Scientist: How does a nanobody grip a site that mixes charged side chains and polar amides with prolines and tryptophans, spread mostly over loops and helices? The target is a DUF1364 domain-containing protein from Pseudomonadota.

Target sequence: MTDLRKLARGQPCQLRLPGICNHDNETTVLAHVKAGWCGSSKPPDICGIWMCSNCHDVFDGRRYSEYSRTELDAEALRALTQQLVWYVRHGVVRW

Starting nanobody: QVQLVESGGGLVQPGGSLRLSCAASRSVSDLAEYGWYRQAPGKERESVASHSRDRPTYYADSVKGRFTISRDNAKNTVYLQMNSLKPEDTAVYYCTTYDDVEPELSWGQGTQVTVSS

Colleague: The structures and binding outcomes here are all computational estimates, and none has been measured. Numbering is sequential along each chain, not by an antibody scheme. Each trial mutates the best binder so far, called the template.

Scientist: The first trial changes R to H at position 55, Y to L at 98 and V to W at 101. Binder R55 pairs with target E75, Y98 hydrogen-bonds to target Q14 and R16, and V101 grazes target R89. Is this likely to harm binding?

Colleague: Yes, it is predicted to be harmful, so the template stays. No reliable bound arrangement emerges, and the blame cannot be assigned to one mutation.

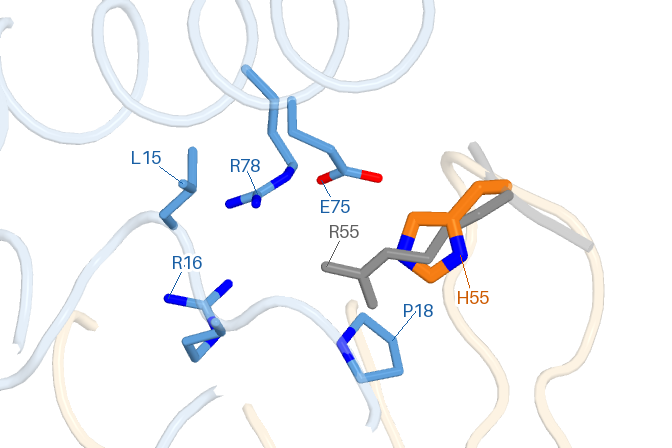
R to H at position 55 near target R16, P18 and E75, with the old side chain gray, the new one orange and target residues blue. Here and below, any dashes link polar atoms that lie close in one sampled model; some don't hold up in repeat predictions, and the text doesn't count them.

Scientist: Next come S to M at position 50, Y to E at 98 and P to H at 103. Binder S50 brushes target P18, Y98 bonds to target Q14 and R16, and P103 rests on target W86. How does this rank?

Colleague: Below the template in predicted binding. Its placement is uncertain, so contacts cannot explain the drop.

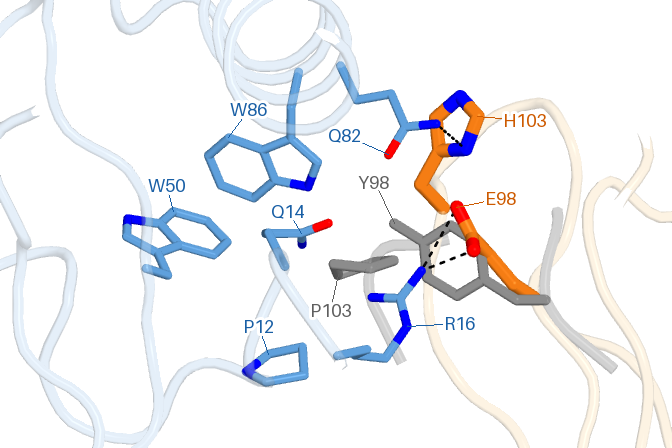
Y to E at position 98 and P to H at 103, near target Q14, R16 and W86.

Scientist: Besides pairing with target E75, R55 in CDR2 touches target P18 and hydrogen-bonds to the target's R16 backbone. Is R to P at position 55 bad news?

Colleague: Yes, very bad news in the prediction, with no dependable pose. Proline cannot supply that salt bridge and may also distort the loop.

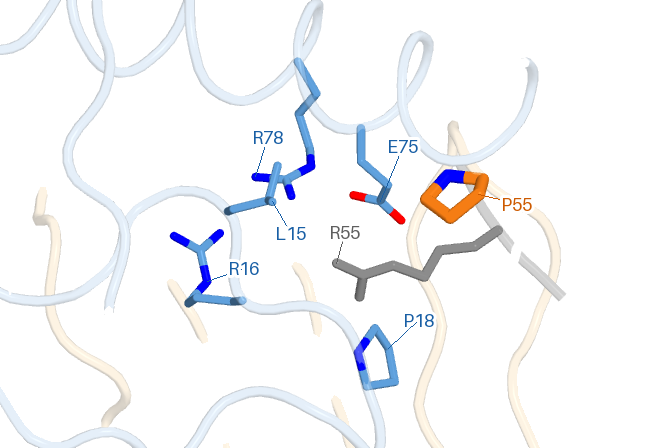
R to P at position 55, near target R16, P18 and E75.

Scientist: Binder Y58, also in CDR2, lies against target P18 and G19. How is binding affected by Y to F at position 58?

Colleague: Hardly at all, as modelled, so tyrosine stays. Phenylalanine covers the same residues, suggesting the hydroxyl is dispensable.

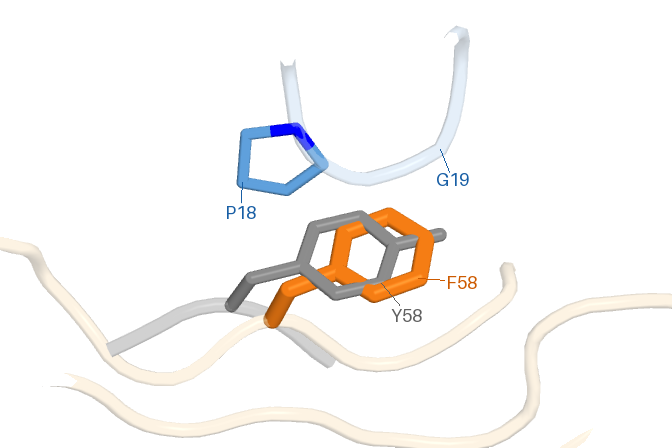
Y to F at position 58, beside target P18 and G19.

Scientist: In CDR3, Y98 hydrogen-bonds to target Q14 and R16 and leans on the latter. Does Y to F at position 98 improve or worsen binding?

Colleague: It improves predicted binding, and F98 enters the template. The ring sits against target P12 and R16, while binder E102 gains a hydrogen bond to target H90. The hydroxyl's bonds may not have repaid the cost of taking it out of water.

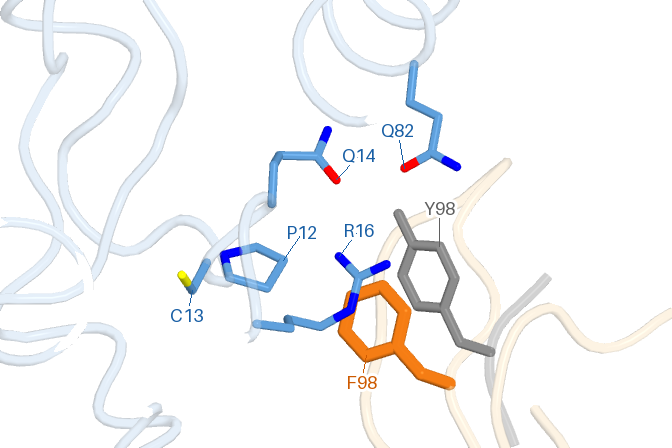
Y to F at position 98, near target P12, Q14 and R16.

Scientist: Is Y to E at position 58, replacing the ring over target P18 and G19, likely to be harmful?

Colleague: Yes, severely so by prediction, and no convincing complex emerges. A carboxylate probably fits poorly against proline and glycine, which offer no countercharge.

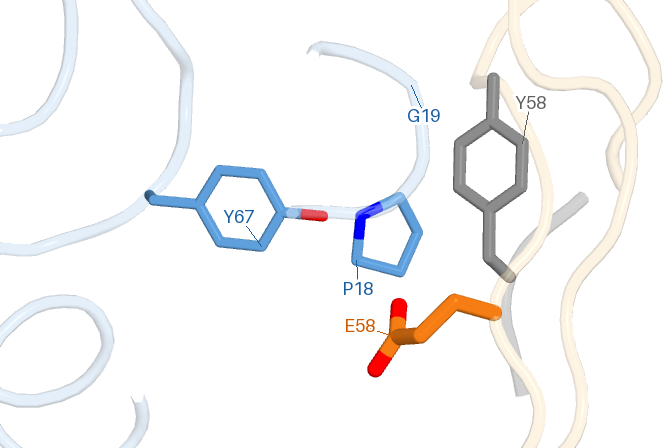
Y to E at position 58, near target P18, G19 and Y67.

Scientist: Binder D54 in CDR2 has no lasting target contact. Where does D to Y at position 54 rank?

Colleague: Above the template in computed binding, so it is carried forward. Tyrosine lies against target R78 and hydrogen-bonds to target Q82. This added reach apparently outweighs binder R55 losing its bonds to the target backbone at L15 and R16.

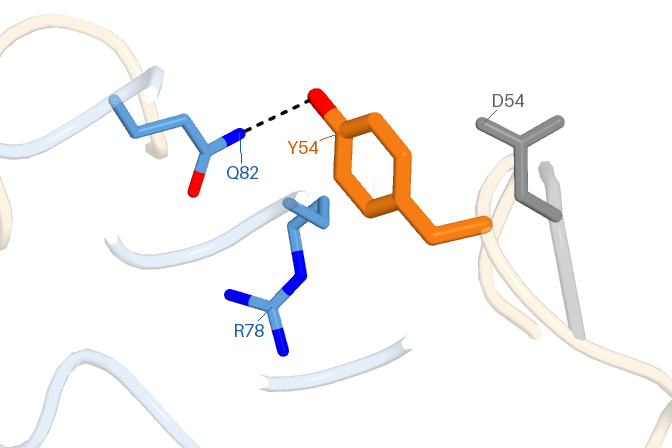
D to Y at position 54, beside target R78 and Q82.

Scientist: Binder L105 in CDR3 touches target H23. Is L to V at position 105 bad news?

Colleague: Neither good nor bad in the model, and leucine stays. Valine still reaches target H23, which binder W107 now touches too, while binder Y37 moves its hydrogen bond from that histidine to the target's C21 backbone. The shorter side chain seems sufficient.

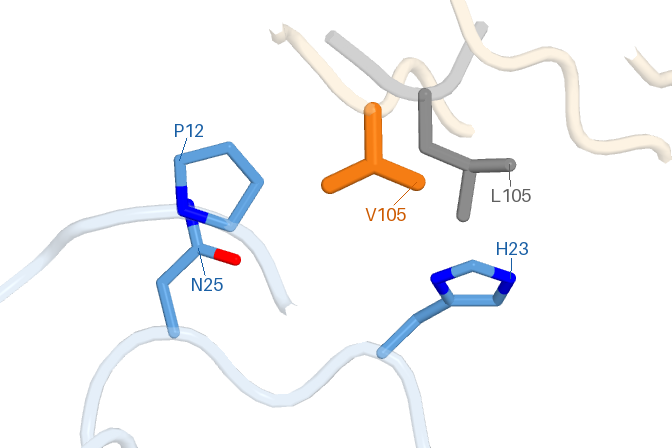
L to V at position 105, near target P12, H23 and N25.

Scientist: Now take F to P at position 98, V to N at 101 and L to W at 105. Binder F98 touches target P12 and R16, V101's backbone bonds to target R89, and L105 meets target H23. How is binding affected?

Colleague: Very negatively, according to the prediction, with no trustworthy pose. Proline could bend CDR3 and tryptophan could crowd it, but their effects are not separated.

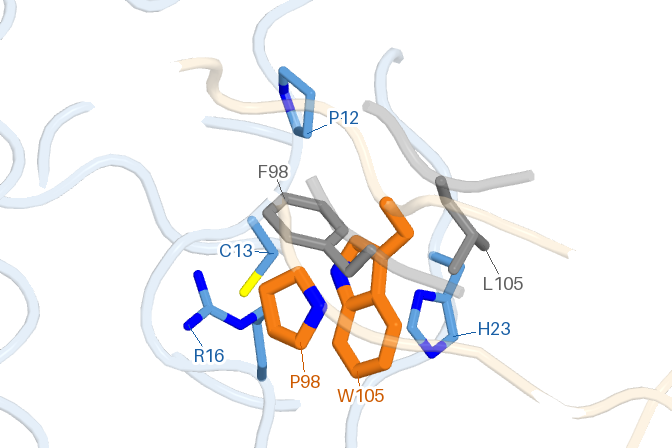
F to P at position 98 and L to W at 105, near target P12, R16 and H23.

Scientist: Another trial combines E to L at position 33, S to I at 50 and F to W at 98. E33 in CDR1 forms a salt bridge with target R16, S50 skims target P18, and F98 meets target P12 and R16. Does binding improve or worsen?

Colleague: It is predicted to worsen greatly, and the binder's placement is unresolved. Removing the charge partner while adding bulk is a plausible cause, though no mutation is isolated.

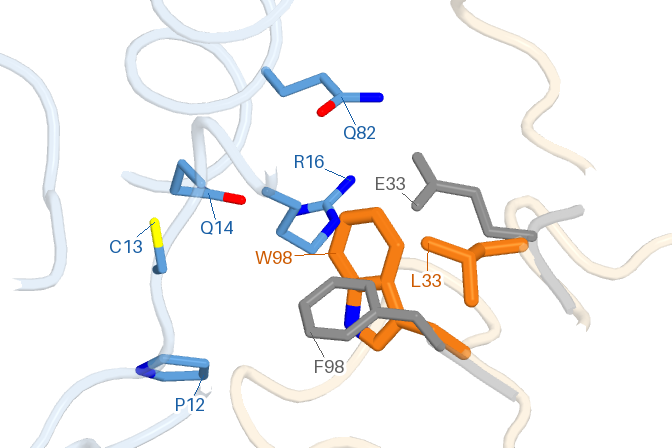
F to W at position 98 and E to L at 33, laid onto the earlier design's pose near target P12, Q14 and R16.

Scientist: P103 in CDR3 rests against target P12 and W86. Is P to L at position 103 likely to hurt?

Colleague: No, it is predicted to be neutral, so proline stays. Leucine reaches target Q14, W50, Q82, Q83 and W86, but binder F98 trades target P12 for Q14, and binder E102 loses its bond to target H90. Gains and losses may cancel.

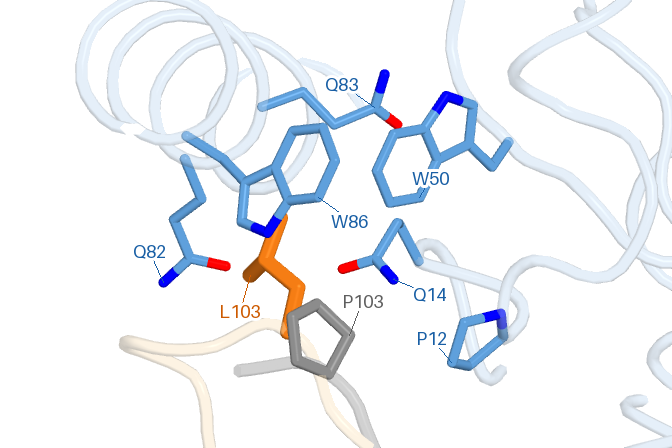
P to L at position 103, near target Q14, W50, Q82 and W86.

Scientist: T57 in CDR2 makes no persistent contact with the target. How should T to I at position 57 rank?

Colleague: Level with the template in predicted binding, and it is not kept. Isoleucine also fails to engage the target, which probably explains it.

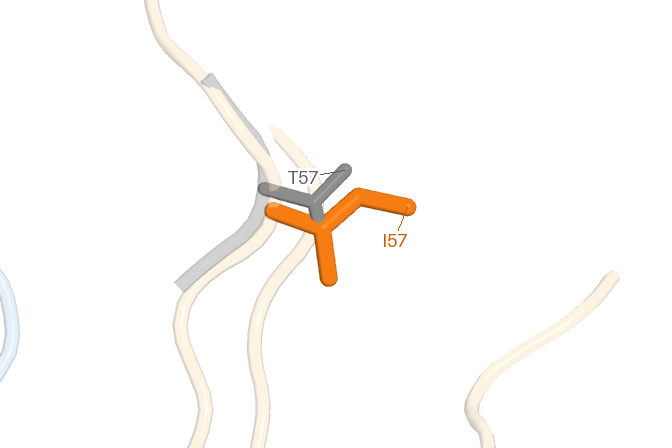
T to I at position 57, with no target residue close enough to draw.

Scientist: Consider L to F at position 31, P to L at 103 and L to V at 105. L31 in CDR1 has no stable contact, P103 touches target P12 and W86, and L105 touches target H23. Is that bad news?

Colleague: No, it is good news for predicted binding, and all three join the template. Binder L103 nestles among target Q14, W50, Q82, Q83 and W86, its backbone hydrogen-bonding to Q14. Binder V105 meets target P12, and binder R45 and R55 bond to the target backbone at N22 and L15, respectively, though binder D100 and E102 lose bonds to target Q82 and H90. The mutations at 103 and 105 each look neutral alone, so they may cooperate, or F31 may act indirectly, since it makes no regular contact.

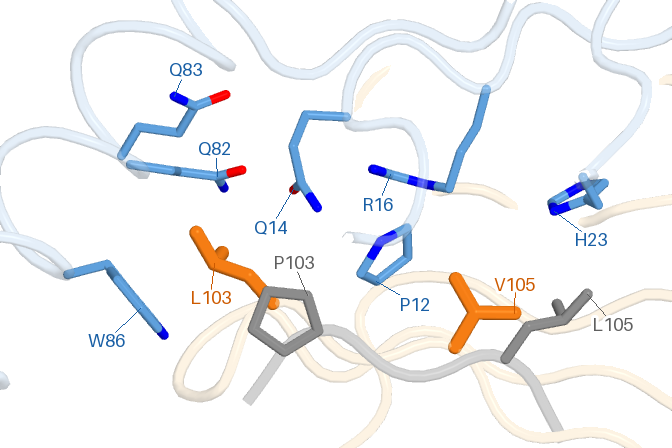
P to L at position 103 and L to V at 105, near target P12, Q14, H23 and W86.

Scientist: Binder Y54 lies against target R78 and bonds to target Q82. How does Y to W at position 54 affect binding?

Colleague: Little change is predicted, so tyrosine stays. Tryptophan keeps the R78 contact without the hydrogen bond, while binder R55 gains contacts with target R16 and E75. A ring against the arginine may be what matters most.

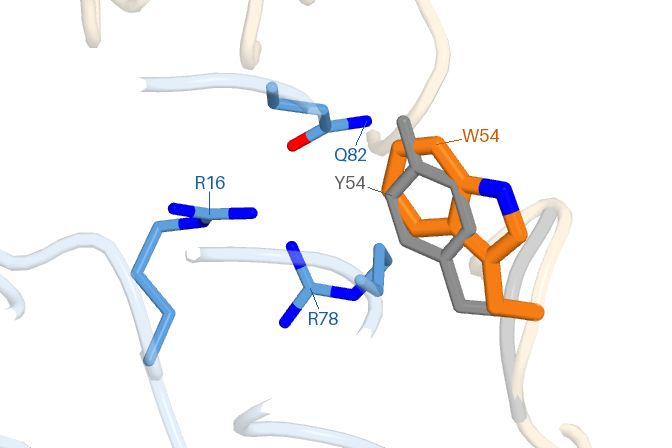
Y to W at position 54, near target R16, R78 and Q82.

Scientist: Binder L103 sits among target Q14, W50, Q82, Q83 and W86. Does L to W at position 103 improve or worsen binding?

Colleague: It sharply worsens predicted binding. Tryptophan adds target P12 but loses Q83 and the backbone bond to Q14, and binder R45 lets go of target N22. The large ring probably keeps the loop from seating.

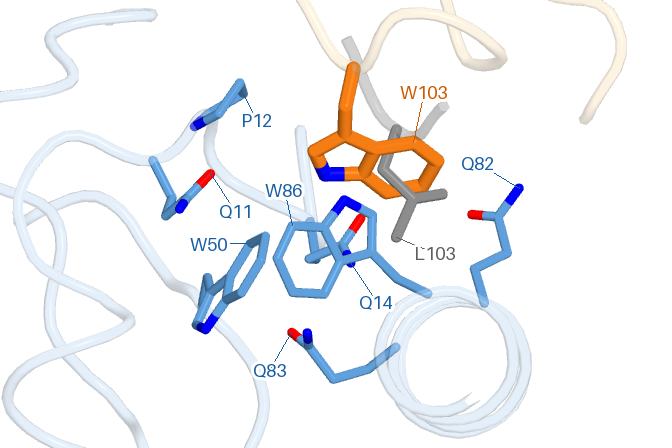
L to W at position 103, near target P12, Q14, W50 and W86.

Scientist: Is L to F at position 103, replacing the same leucine among those glutamines and tryptophans, likely to be harmful?

Colleague: Yes, a large loss is predicted. Phenylalanine touches the same residues as leucine, yet the bonds to target Q14 and N22 disappear, as does binder E102's backbone bond to target W86. Shape seems to matter beyond hydrophobicity.

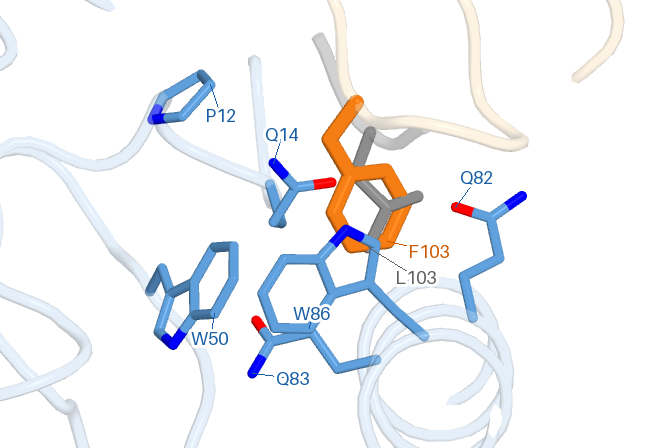
L to F at position 103, near target Q14, W50, Q83 and W86.

Scientist: And how does L to Y at position 103 rank, given leucine's packing and its backbone bond to target Q14?

Colleague: Far below the template, as computed, so leucine stays. Tyrosine touches target P12, Q14, W50 and W86 and makes its own hydrogen bond to Q14, but loses the backbone bond and the packing against Q82 and Q83. A hydroxyl apparently cannot rescue a ring here.

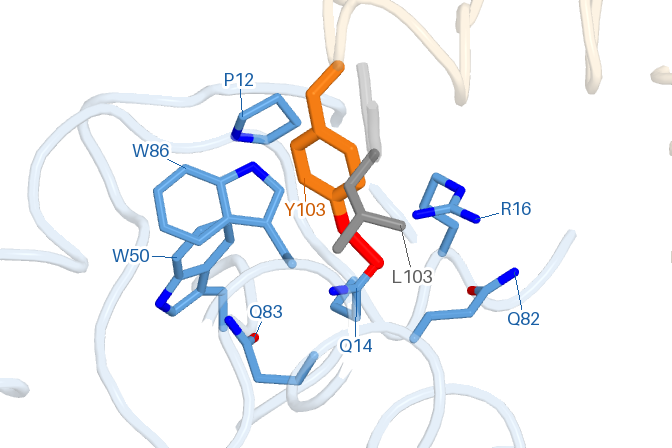
L to Y at position 103, near target P12, Q14, W50 and W86.

Scientist: Binder F98 now lies against target Q14 and R16. Is F to L at position 98 bad news?

Colleague: Yes, predicted binding falls, and phenylalanine stays. Leucine keeps target R16 but loses Q14, and binder R45's bond to target N22 goes too. The broader, flat ring probably spans this surface better.

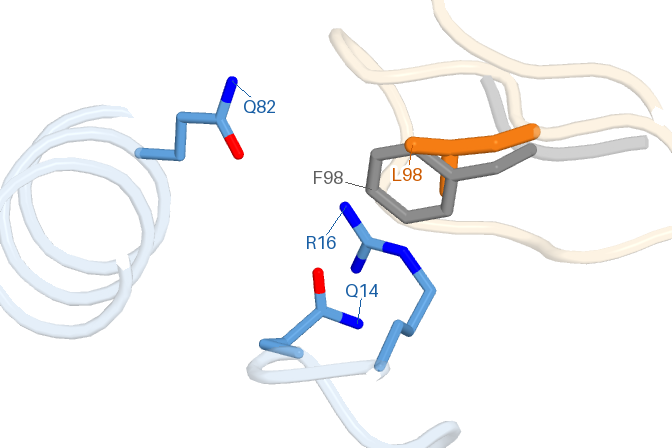
F to L at position 98, near target Q14, R16 and Q82.

Scientist: Binder Y58 rests on target P18. How is binding affected by Y to S at position 58?

Colleague: It isn't, really, in the prediction, and the template is unchanged. Serine only grazes target P18, so the ring seems optional, and glutamate's penalty here more likely comes from its charge.

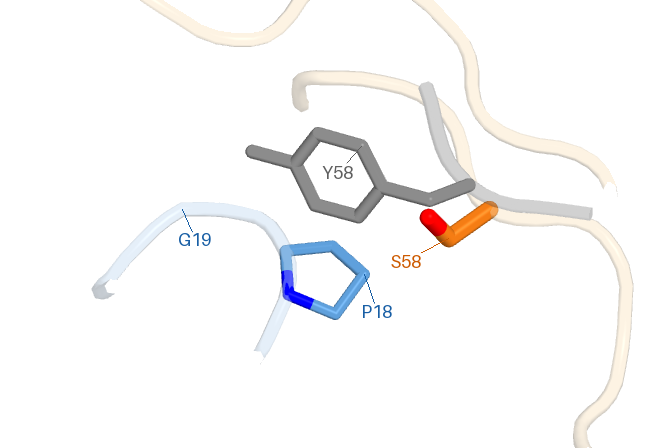
Y to S at position 58, beside target P18 and G19.

Scientist: Which design is best overall?

Colleague: The one carrying F31, Y54, F98, L103 and V105. Its predicted binding is far better than the starting nanobody's, and its interface is modelled with confidence.

Final sequence: QVQLVESGGGLVQPGGSLRLSCAASRSVSDFAEYGWYRQAPGKERESVASHSRYRPTYYADSVKGRFTISRDNAKNTVYLQMNSLKPEDTAVYYCTTFDDVELEVSWGQGTQVTVSS

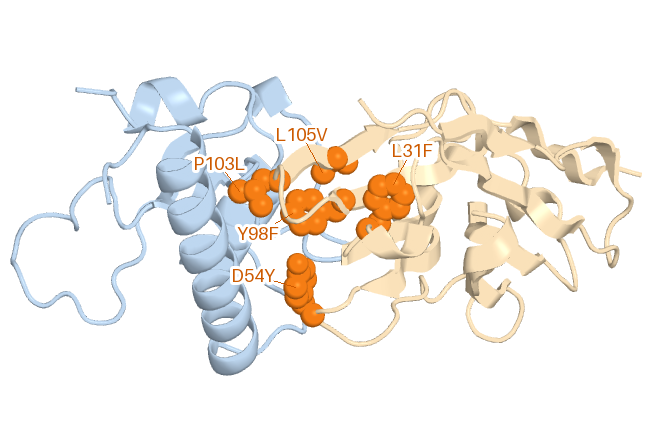
The whole final complex, with the target pale blue, the binder pale orange and side chains that differ from the start as orange spheres.

Scientist: What does this target want from a binder?

Colleague: The predictions favor phenylalanine at binder position 98 against target Q14 and R16, and an aromatic ring at 54 against target R78. They favor leucine at 103, beside target W50 and W86, when it comes with F31 and V105. Around these, binder E33, R55 and E102 form salt bridges with target R16, E75 and R89, respectively, while the binder's framework holds target H23 through Y37 and W107, and target N22 through R45.

Binder position 57 tolerates isoleucine, and 58 accepts phenylalanine or serine. The predictions disfavor aromatic rings at 103, proline at 55, glutamate at 58 and leucine at 98. Overall, they reward hydrophobic side chains shaped to each patch, with the surrounding charge pairs intact.